Binder design against a cupin from the Terrabacteria group

Target sequence: MSEPRLTRRGDSTELSERALRAALSSEGLAPYAWGNPPGDAYPPHRHAFSKILVCVAGSIRIDLVDIGTSIDLAPGDRLDLPAGILHVASVGAEGVTCLEAHRNH

Starting minibinder sequence: DELARARAEARDIVEEEIARGQRTGATINPRAVVERVRRRFEDVLSRVPPREARRALEEALAQFV

All structures and effects on binding described here are computed predictions, not laboratory measurements.

1. True or false: with I28P+L61F+V65I, the binder no longer binds as well as the starting design. Prediction: true, it binds far less well. Originally, binder Ile28 pairs its backbone with target Ala33 and Gly35, Leu61 rests on target Tyr42, and the terminal Val65 nestles against target Trp34, Tyr42 and His45. The mutant cannot be placed reliably. Proline lacks a backbone NH and may break the pairing, though any of the three changes could contribute. The starting design remains the current lead.

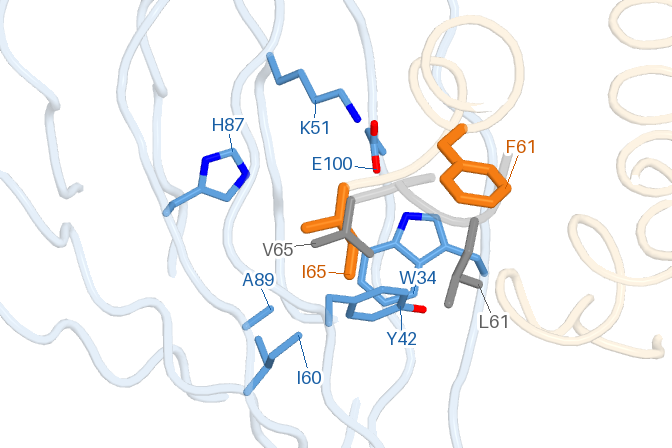
V65I and L61F near target Trp34, Tyr42 and Lys51, with old side chains in gray, new ones in orange and target residues in blue. Here and below, any dashes link polar atoms that lie close in one sampled model; some don't hold up in repeat predictions, and the text doesn't count them.

2. Would one anticipate weaker binding from F64N+V65Q than from the current lead? Prediction: yes, much weaker. In the lead, the backbone of binder Phe64 hydrogen-bonds to target Trp34, and that of Val65 to target His45, His47, Lys51 and His87. With two polar amides here, no dependable binding arrangement emerges, perhaps because the aromatic surroundings favor a nonpolar chain end.

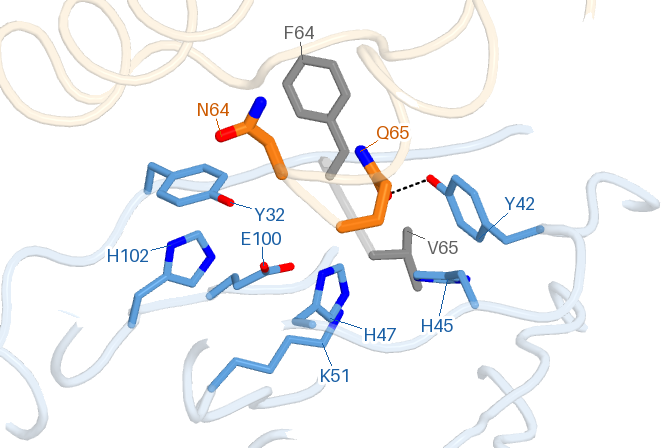
V65Q and F64N with target Tyr32, Tyr42, His45 and His47.

3. If the current lead acquired Q22Y, which way would binding move? Prediction: downward, most likely. Gln22, in the binder's first helix, hydrogen-bonds to the backbone of target Ala30 and lies against target Ala30 and Tyr32. Tyrosine touches target Ala30 and Pro31 but gives up the hydrogen bond and the Tyr32 contact, which probably explains the drop.

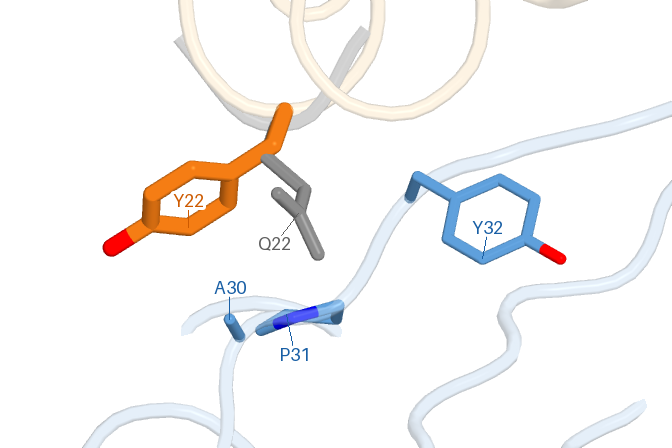
Q22Y beside target Ala30, Pro31 and Tyr32.

4. Any binding penalty from I28W? Prediction: yes, a large one. Ile28, in the loop after the binder's first helix, fits against target Tyr32 and Trp34 while its backbone pairs with that strand. The mutant has no convincing placement, suggesting that tryptophan is too bulky to let the backbones meet.

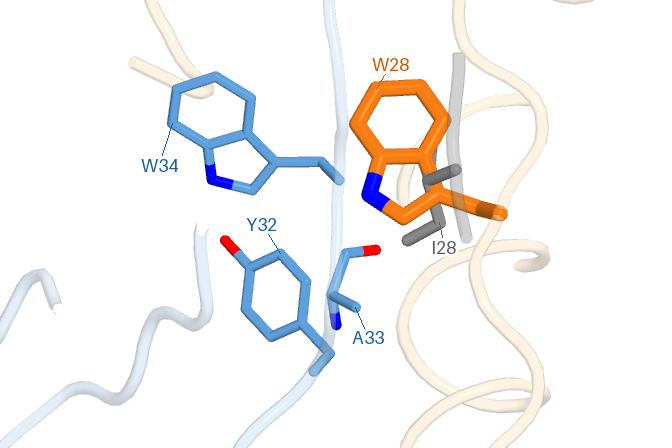
I28W beside target Tyr32, Ala33 and Trp34.

5. Is the I28L+R31E+F64W mutant worth pursuing for binding? Prediction: no, it binds worse. Binder Leu28 keeps the backbone pairing but loses contact with target Tyr32. In the second helix, Glu31 replaces a salt bridge to target Asp40 with a nearby like charge. Either effect could outweigh the gains: Trp64 leans on target Trp34, and the binder backbone adds hydrogen bonds to target His47 and Glu100.

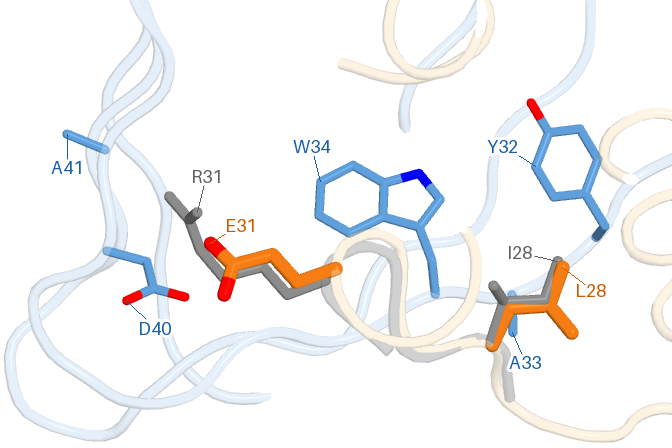
I28L and R31E with target Tyr32, Trp34 and Asp40.

6. R31Q: good idea or bad idea for binding? Prediction: neither, as binding holds about steady. Binder Gln31 trades the salt bridge with target Asp40 for a hydrogen bond, so a positive charge seems dispensable here. The change is not kept.

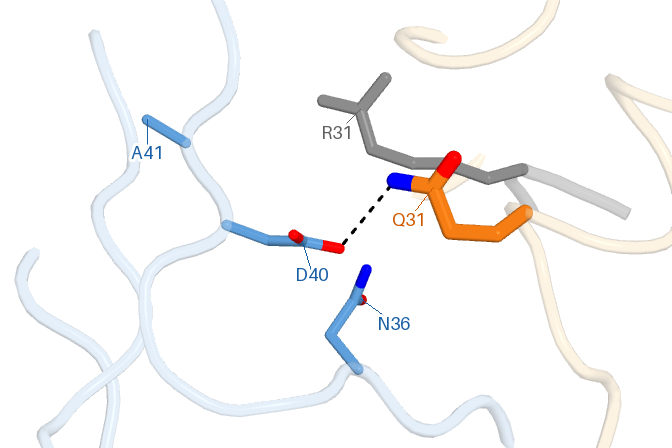
R31Q near target Asn36, Asp40 and Ala41.

7. True or false: with G25E+T27V+R31M, the binder falls behind the current lead. Prediction: false, it binds about as well. In the binder's loop, Glu25 only grazes the target, and Val27 adds target Thr97 to its contacts with Ala33 and Trp34. Binder Met31 loses the salt bridge but lies against target Asp40 and Tyr42. Gains and losses may cancel, and the starting design stays the lead.

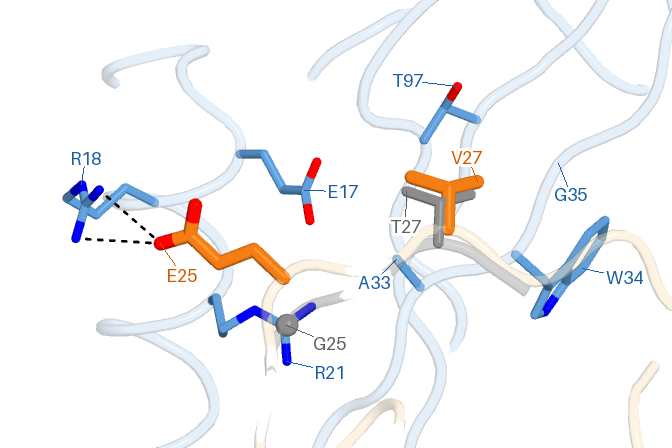
T27V and G25E with target Glu17, Arg21, Trp34 and Thr97.

8. Would one expect G21M+F64V to bind less well than the current lead? Prediction: yes, weaker binding is expected. Binder Gly21 lightly brushes target Arg21 and Tyr32, so methionine might crowd them, while valine at binder position 64 removes a ring and suits a helix less well. The modelled complex is too uncertain to settle the cause.

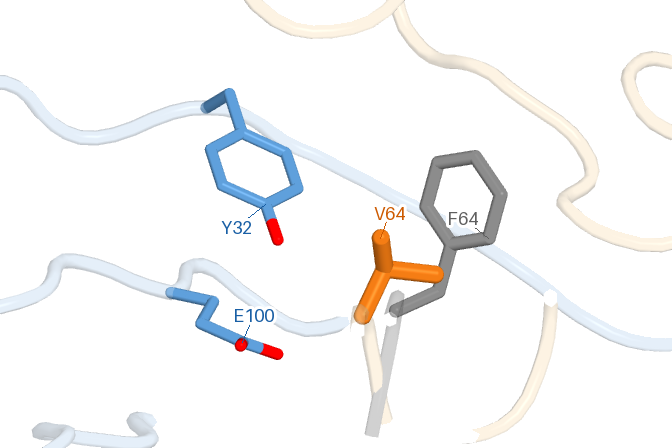
F64V near target Tyr32 and Glu100.

9. Suppose the current lead takes on L61A+F64D: where does binding go? Prediction: sharply downward. The mutant finds no reliable position on the target. Binder Ala61 may be too short to reach target Tyr42, and Asp64 may bring a negative charge near target Glu100, but neither change is tested alone.

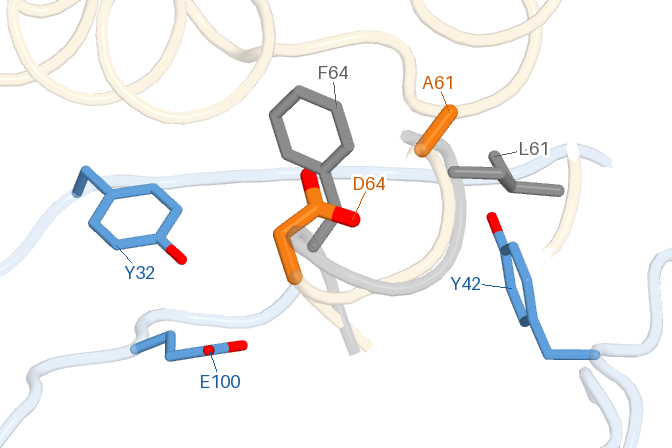
F64D and L61A with target Tyr32, Tyr42 and Glu100.

10. Does E58D+L61F carry a binding penalty? Prediction: none, it brings a bonus. In the binder's third helix, Asp58 touches target Pro43, whereas Glu58 had no lasting contact. Phe61 takes over from leucine against target Tyr42, plausibly offering the ring a broader surface. Binder Ala62 also meets target Pro43, and the Gly25 backbone gains a hydrogen bond to target Arg21. The credit cannot be divided, and both changes enter the current lead.

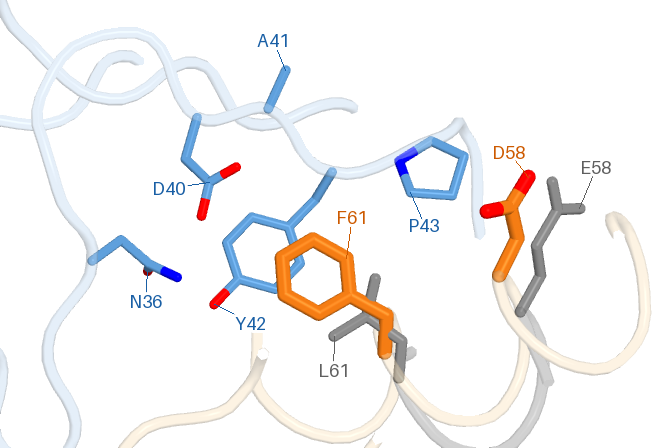
L61F and E58D beside target Tyr42 and Pro43.

11. Is F61L+A62R+Q63I worth pursuing? Prediction: no, it binds worse. Binder Leu61 still meets target Tyr42, and position 63 stays peripheral. Arg62 touches target His45 but loses alanine's backbone hydrogen bond to it and the contact with target Pro43. Hydrogen bonds to target Arg21 and His87 also disappear, so despite a new one to target Ala41, the binder may sit less snugly.

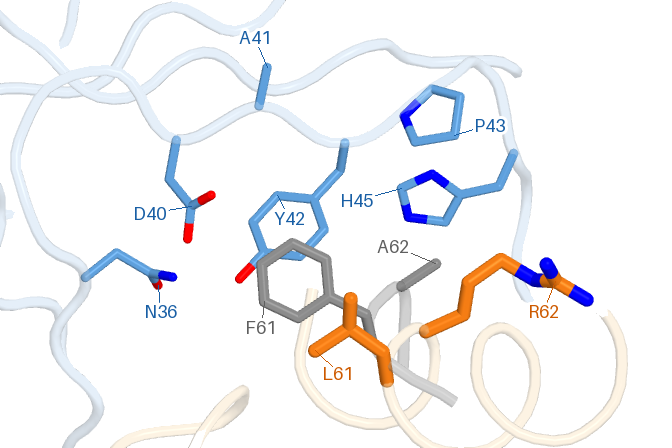
A62R and F61L with target Tyr42, Pro43 and His45.

12. How about Q22R+Q63M+V65L: good or bad for binding? Prediction: good, affinity rises greatly. Binder Arg22 preserves glutamine's contacts, and Met63 only skims the target. Leu65 keeps contact with target Trp34 and Tyr42 and reaches further, to target Leu53, Ile62 and Ala89. Better filling of this hydrophobic pocket is the likeliest explanation, although V65L is not isolated. All three changes join the current lead.

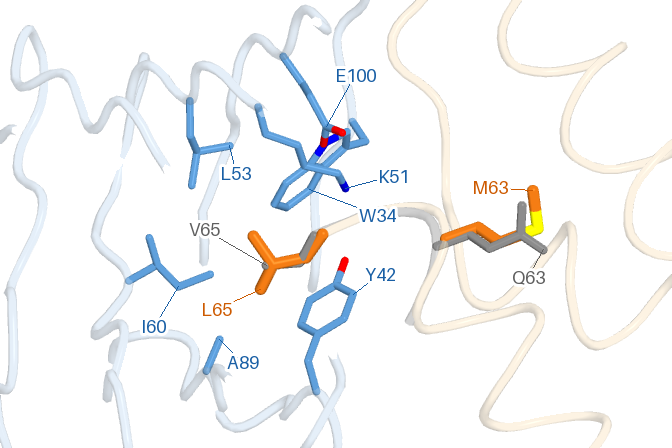
V65L and Q63M with target Trp34, Tyr42, Leu53 and Ala89.

13. True or false: with R22D+R31D+L65F, the binder no longer matches the current lead. Prediction: true, it binds far less well. No trustworthy complex emerges, leaving several possible causes. Binder Asp22 cannot donate a side-chain hydrogen bond to target Ala30, Asp31 would face the like charge of target Asp40, and Phe65 may overfill the pocket.

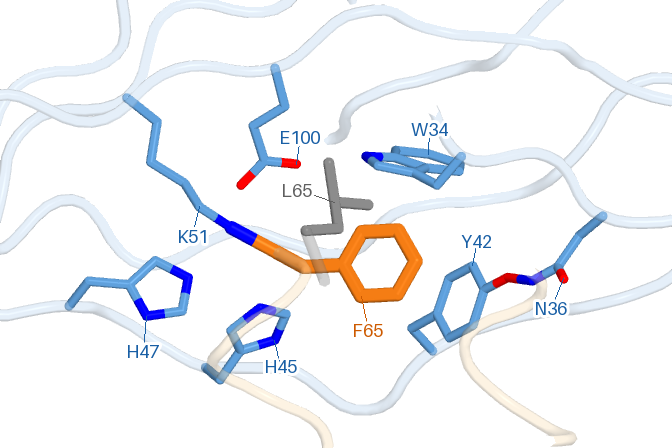
L65F among target Trp34, Tyr42, His45 and Lys51.

14. Would one anticipate a loss of binding from F61L+L65M? Prediction: yes, a large loss. In the lead, binder Phe61 spans target Tyr42 and Pro43, but leucine reaches only Tyr42. Binder Met65 retains the terminal hydrogen bonds yet loses target Leu53 and Ile62. Poorer packing at both sites probably outweighs the contacts gained by binder Ile28 and Arg31.

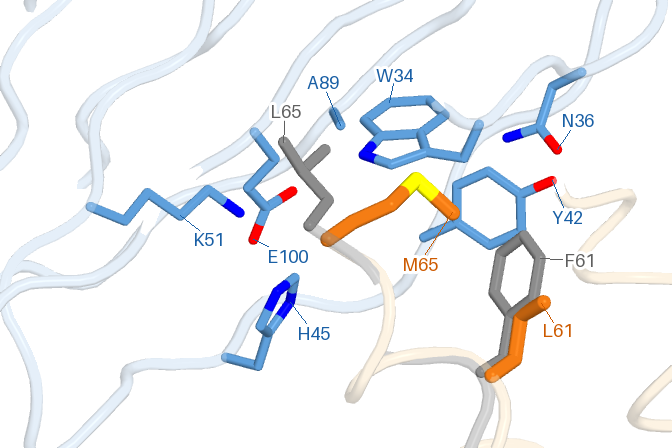
L65M and F61L with target Trp34, Tyr42 and Ala89.

15. If the current lead acquired A62T, which way would binding move? Prediction: upward, most likely. Binder Thr62 rests on both Pro43 and His45 of the target, where alanine meets only His45, and binder Phe64 now settles against target Trp34. The extra packing apparently more than repays a lost backbone hydrogen bond to target His45. The change is carried forward.

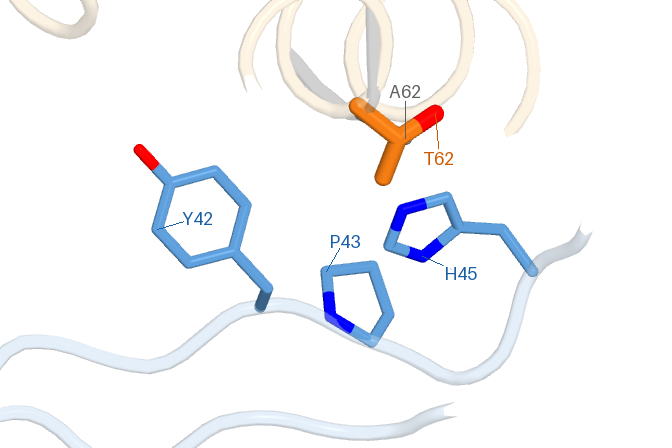
A62T beside target Tyr42, Pro43 and His45.

16. Any binding penalty from G21Y+T27I+L65T? Prediction: yes, a heavy one. Binder Tyr21 adds hydrogen bonds to target Glu17 and Arg21, and Ile27 reaches target Thr97, but binder Arg22, Gly25 and Arg31 each lose an interaction. Binder Thr65 hydrogen-bonds to target His45 and falls short of target Leu53. The new contacts may be poor compensation for a small, polar side chain in the pocket.

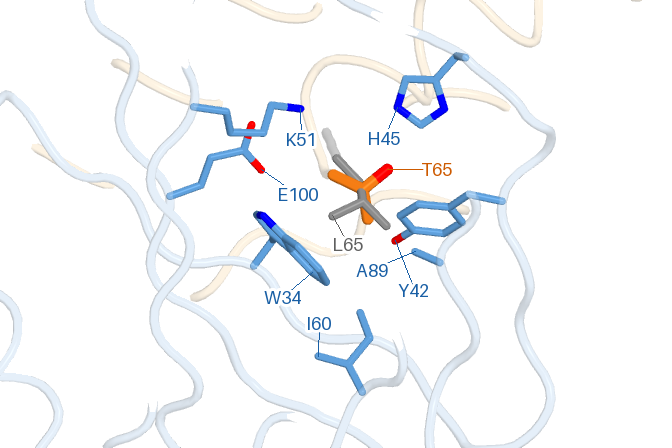
L65T among target Trp34, Tyr42, His45 and Ala89.

17. Is the F61L+T62S mutant worth pursuing for binding? Prediction: no, it binds far worse. Binder Leu61 still touches target Tyr42, and Ser62 still touches target His45, but both smaller side chains lose target Pro43. This suggests that covering the proline's nonpolar ring matters.

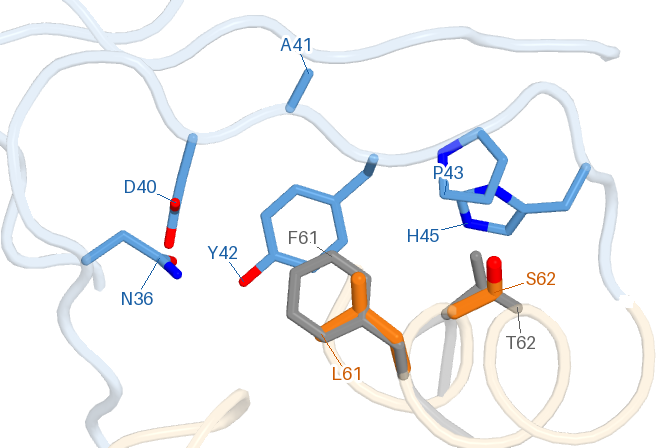
T62S and F61L with target Tyr42, Pro43 and His45.

18. R22S+F61L+F64V: good idea or bad idea? Prediction: bad idea, binding drops steeply. Binder Ser22 seems too short to hydrogen-bond to target Ala30, and Leu61 again loses target Pro43. Binder Val64 stays against target Trp34 and gains a backbone hydrogen bond to target Tyr32, but bonds to target Arg21, Ala41 and Lys51 vanish elsewhere. The cost may be spread across the interface.

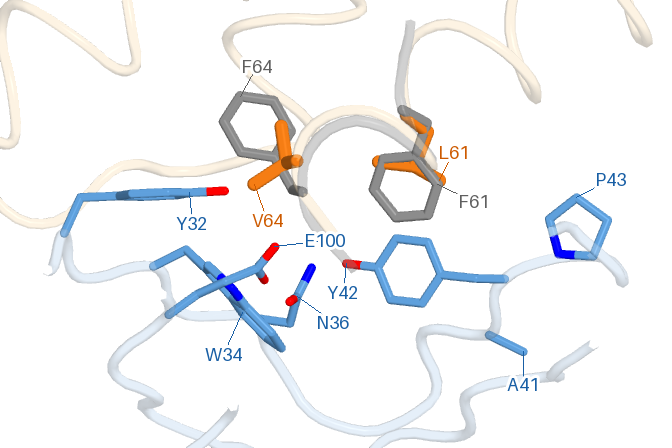
F64V and F61L with target Tyr32, Trp34, Tyr42 and Pro43.

The best design overall is mutant 15, which carries Q22R+E58D+L61F+A62T+Q63M+V65L. Its interface is modelled with confidence, and it is predicted to bind far better than the starting design.

Final sequence: DELARARAEARDIVEEEIARGRRTGATINPRAVVERVRRRFEDVLSRVPPREARRALDEAFTMFL

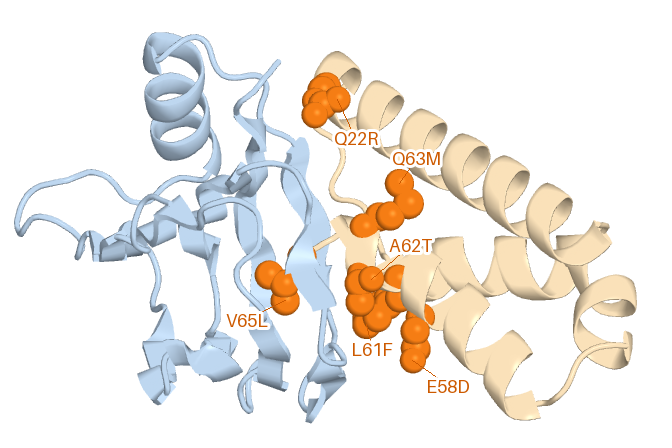
The whole final complex, with the target in pale blue, the binder in pale orange and side chains that differ from the start as orange spheres.

What does this target want from a binder? The predictions favor a chain that ends in the pocket lined by target Trp34, Tyr42, Leu53 and Ala89, with its backbone hydrogen-bonded to target His47, Lys51 and His87. Leucine appears to fit best at this binder position, 65. Just before it, they favor Phe61 and Thr62, accompanied by Asp58, to cover target Tyr42, Pro43 and His45, and they retain Phe64 against target Trp34. Of these preferences, only Thr62 is isolated by a single change.

Along the target strand from Tyr32 to Gly35, the predictions favor a medium-sized hydrophobic residue such as binder Ile28, with its backbone free to pair. Binder position 22 suits a long hydrogen-bond donor, glutamine or arginine, that reaches target Ala30. Binder position 31 is more forgiving, accepting arginine, glutamine or methionine beside target Asp40.

The clearest changes to avoid in the binder are tryptophan at 28 and tyrosine at 22. Predictions for combined changes also argue against proline at 28, acidic residues at 31, smaller side chains at 61, 62 or 64, and polar or aromatic ones at 65.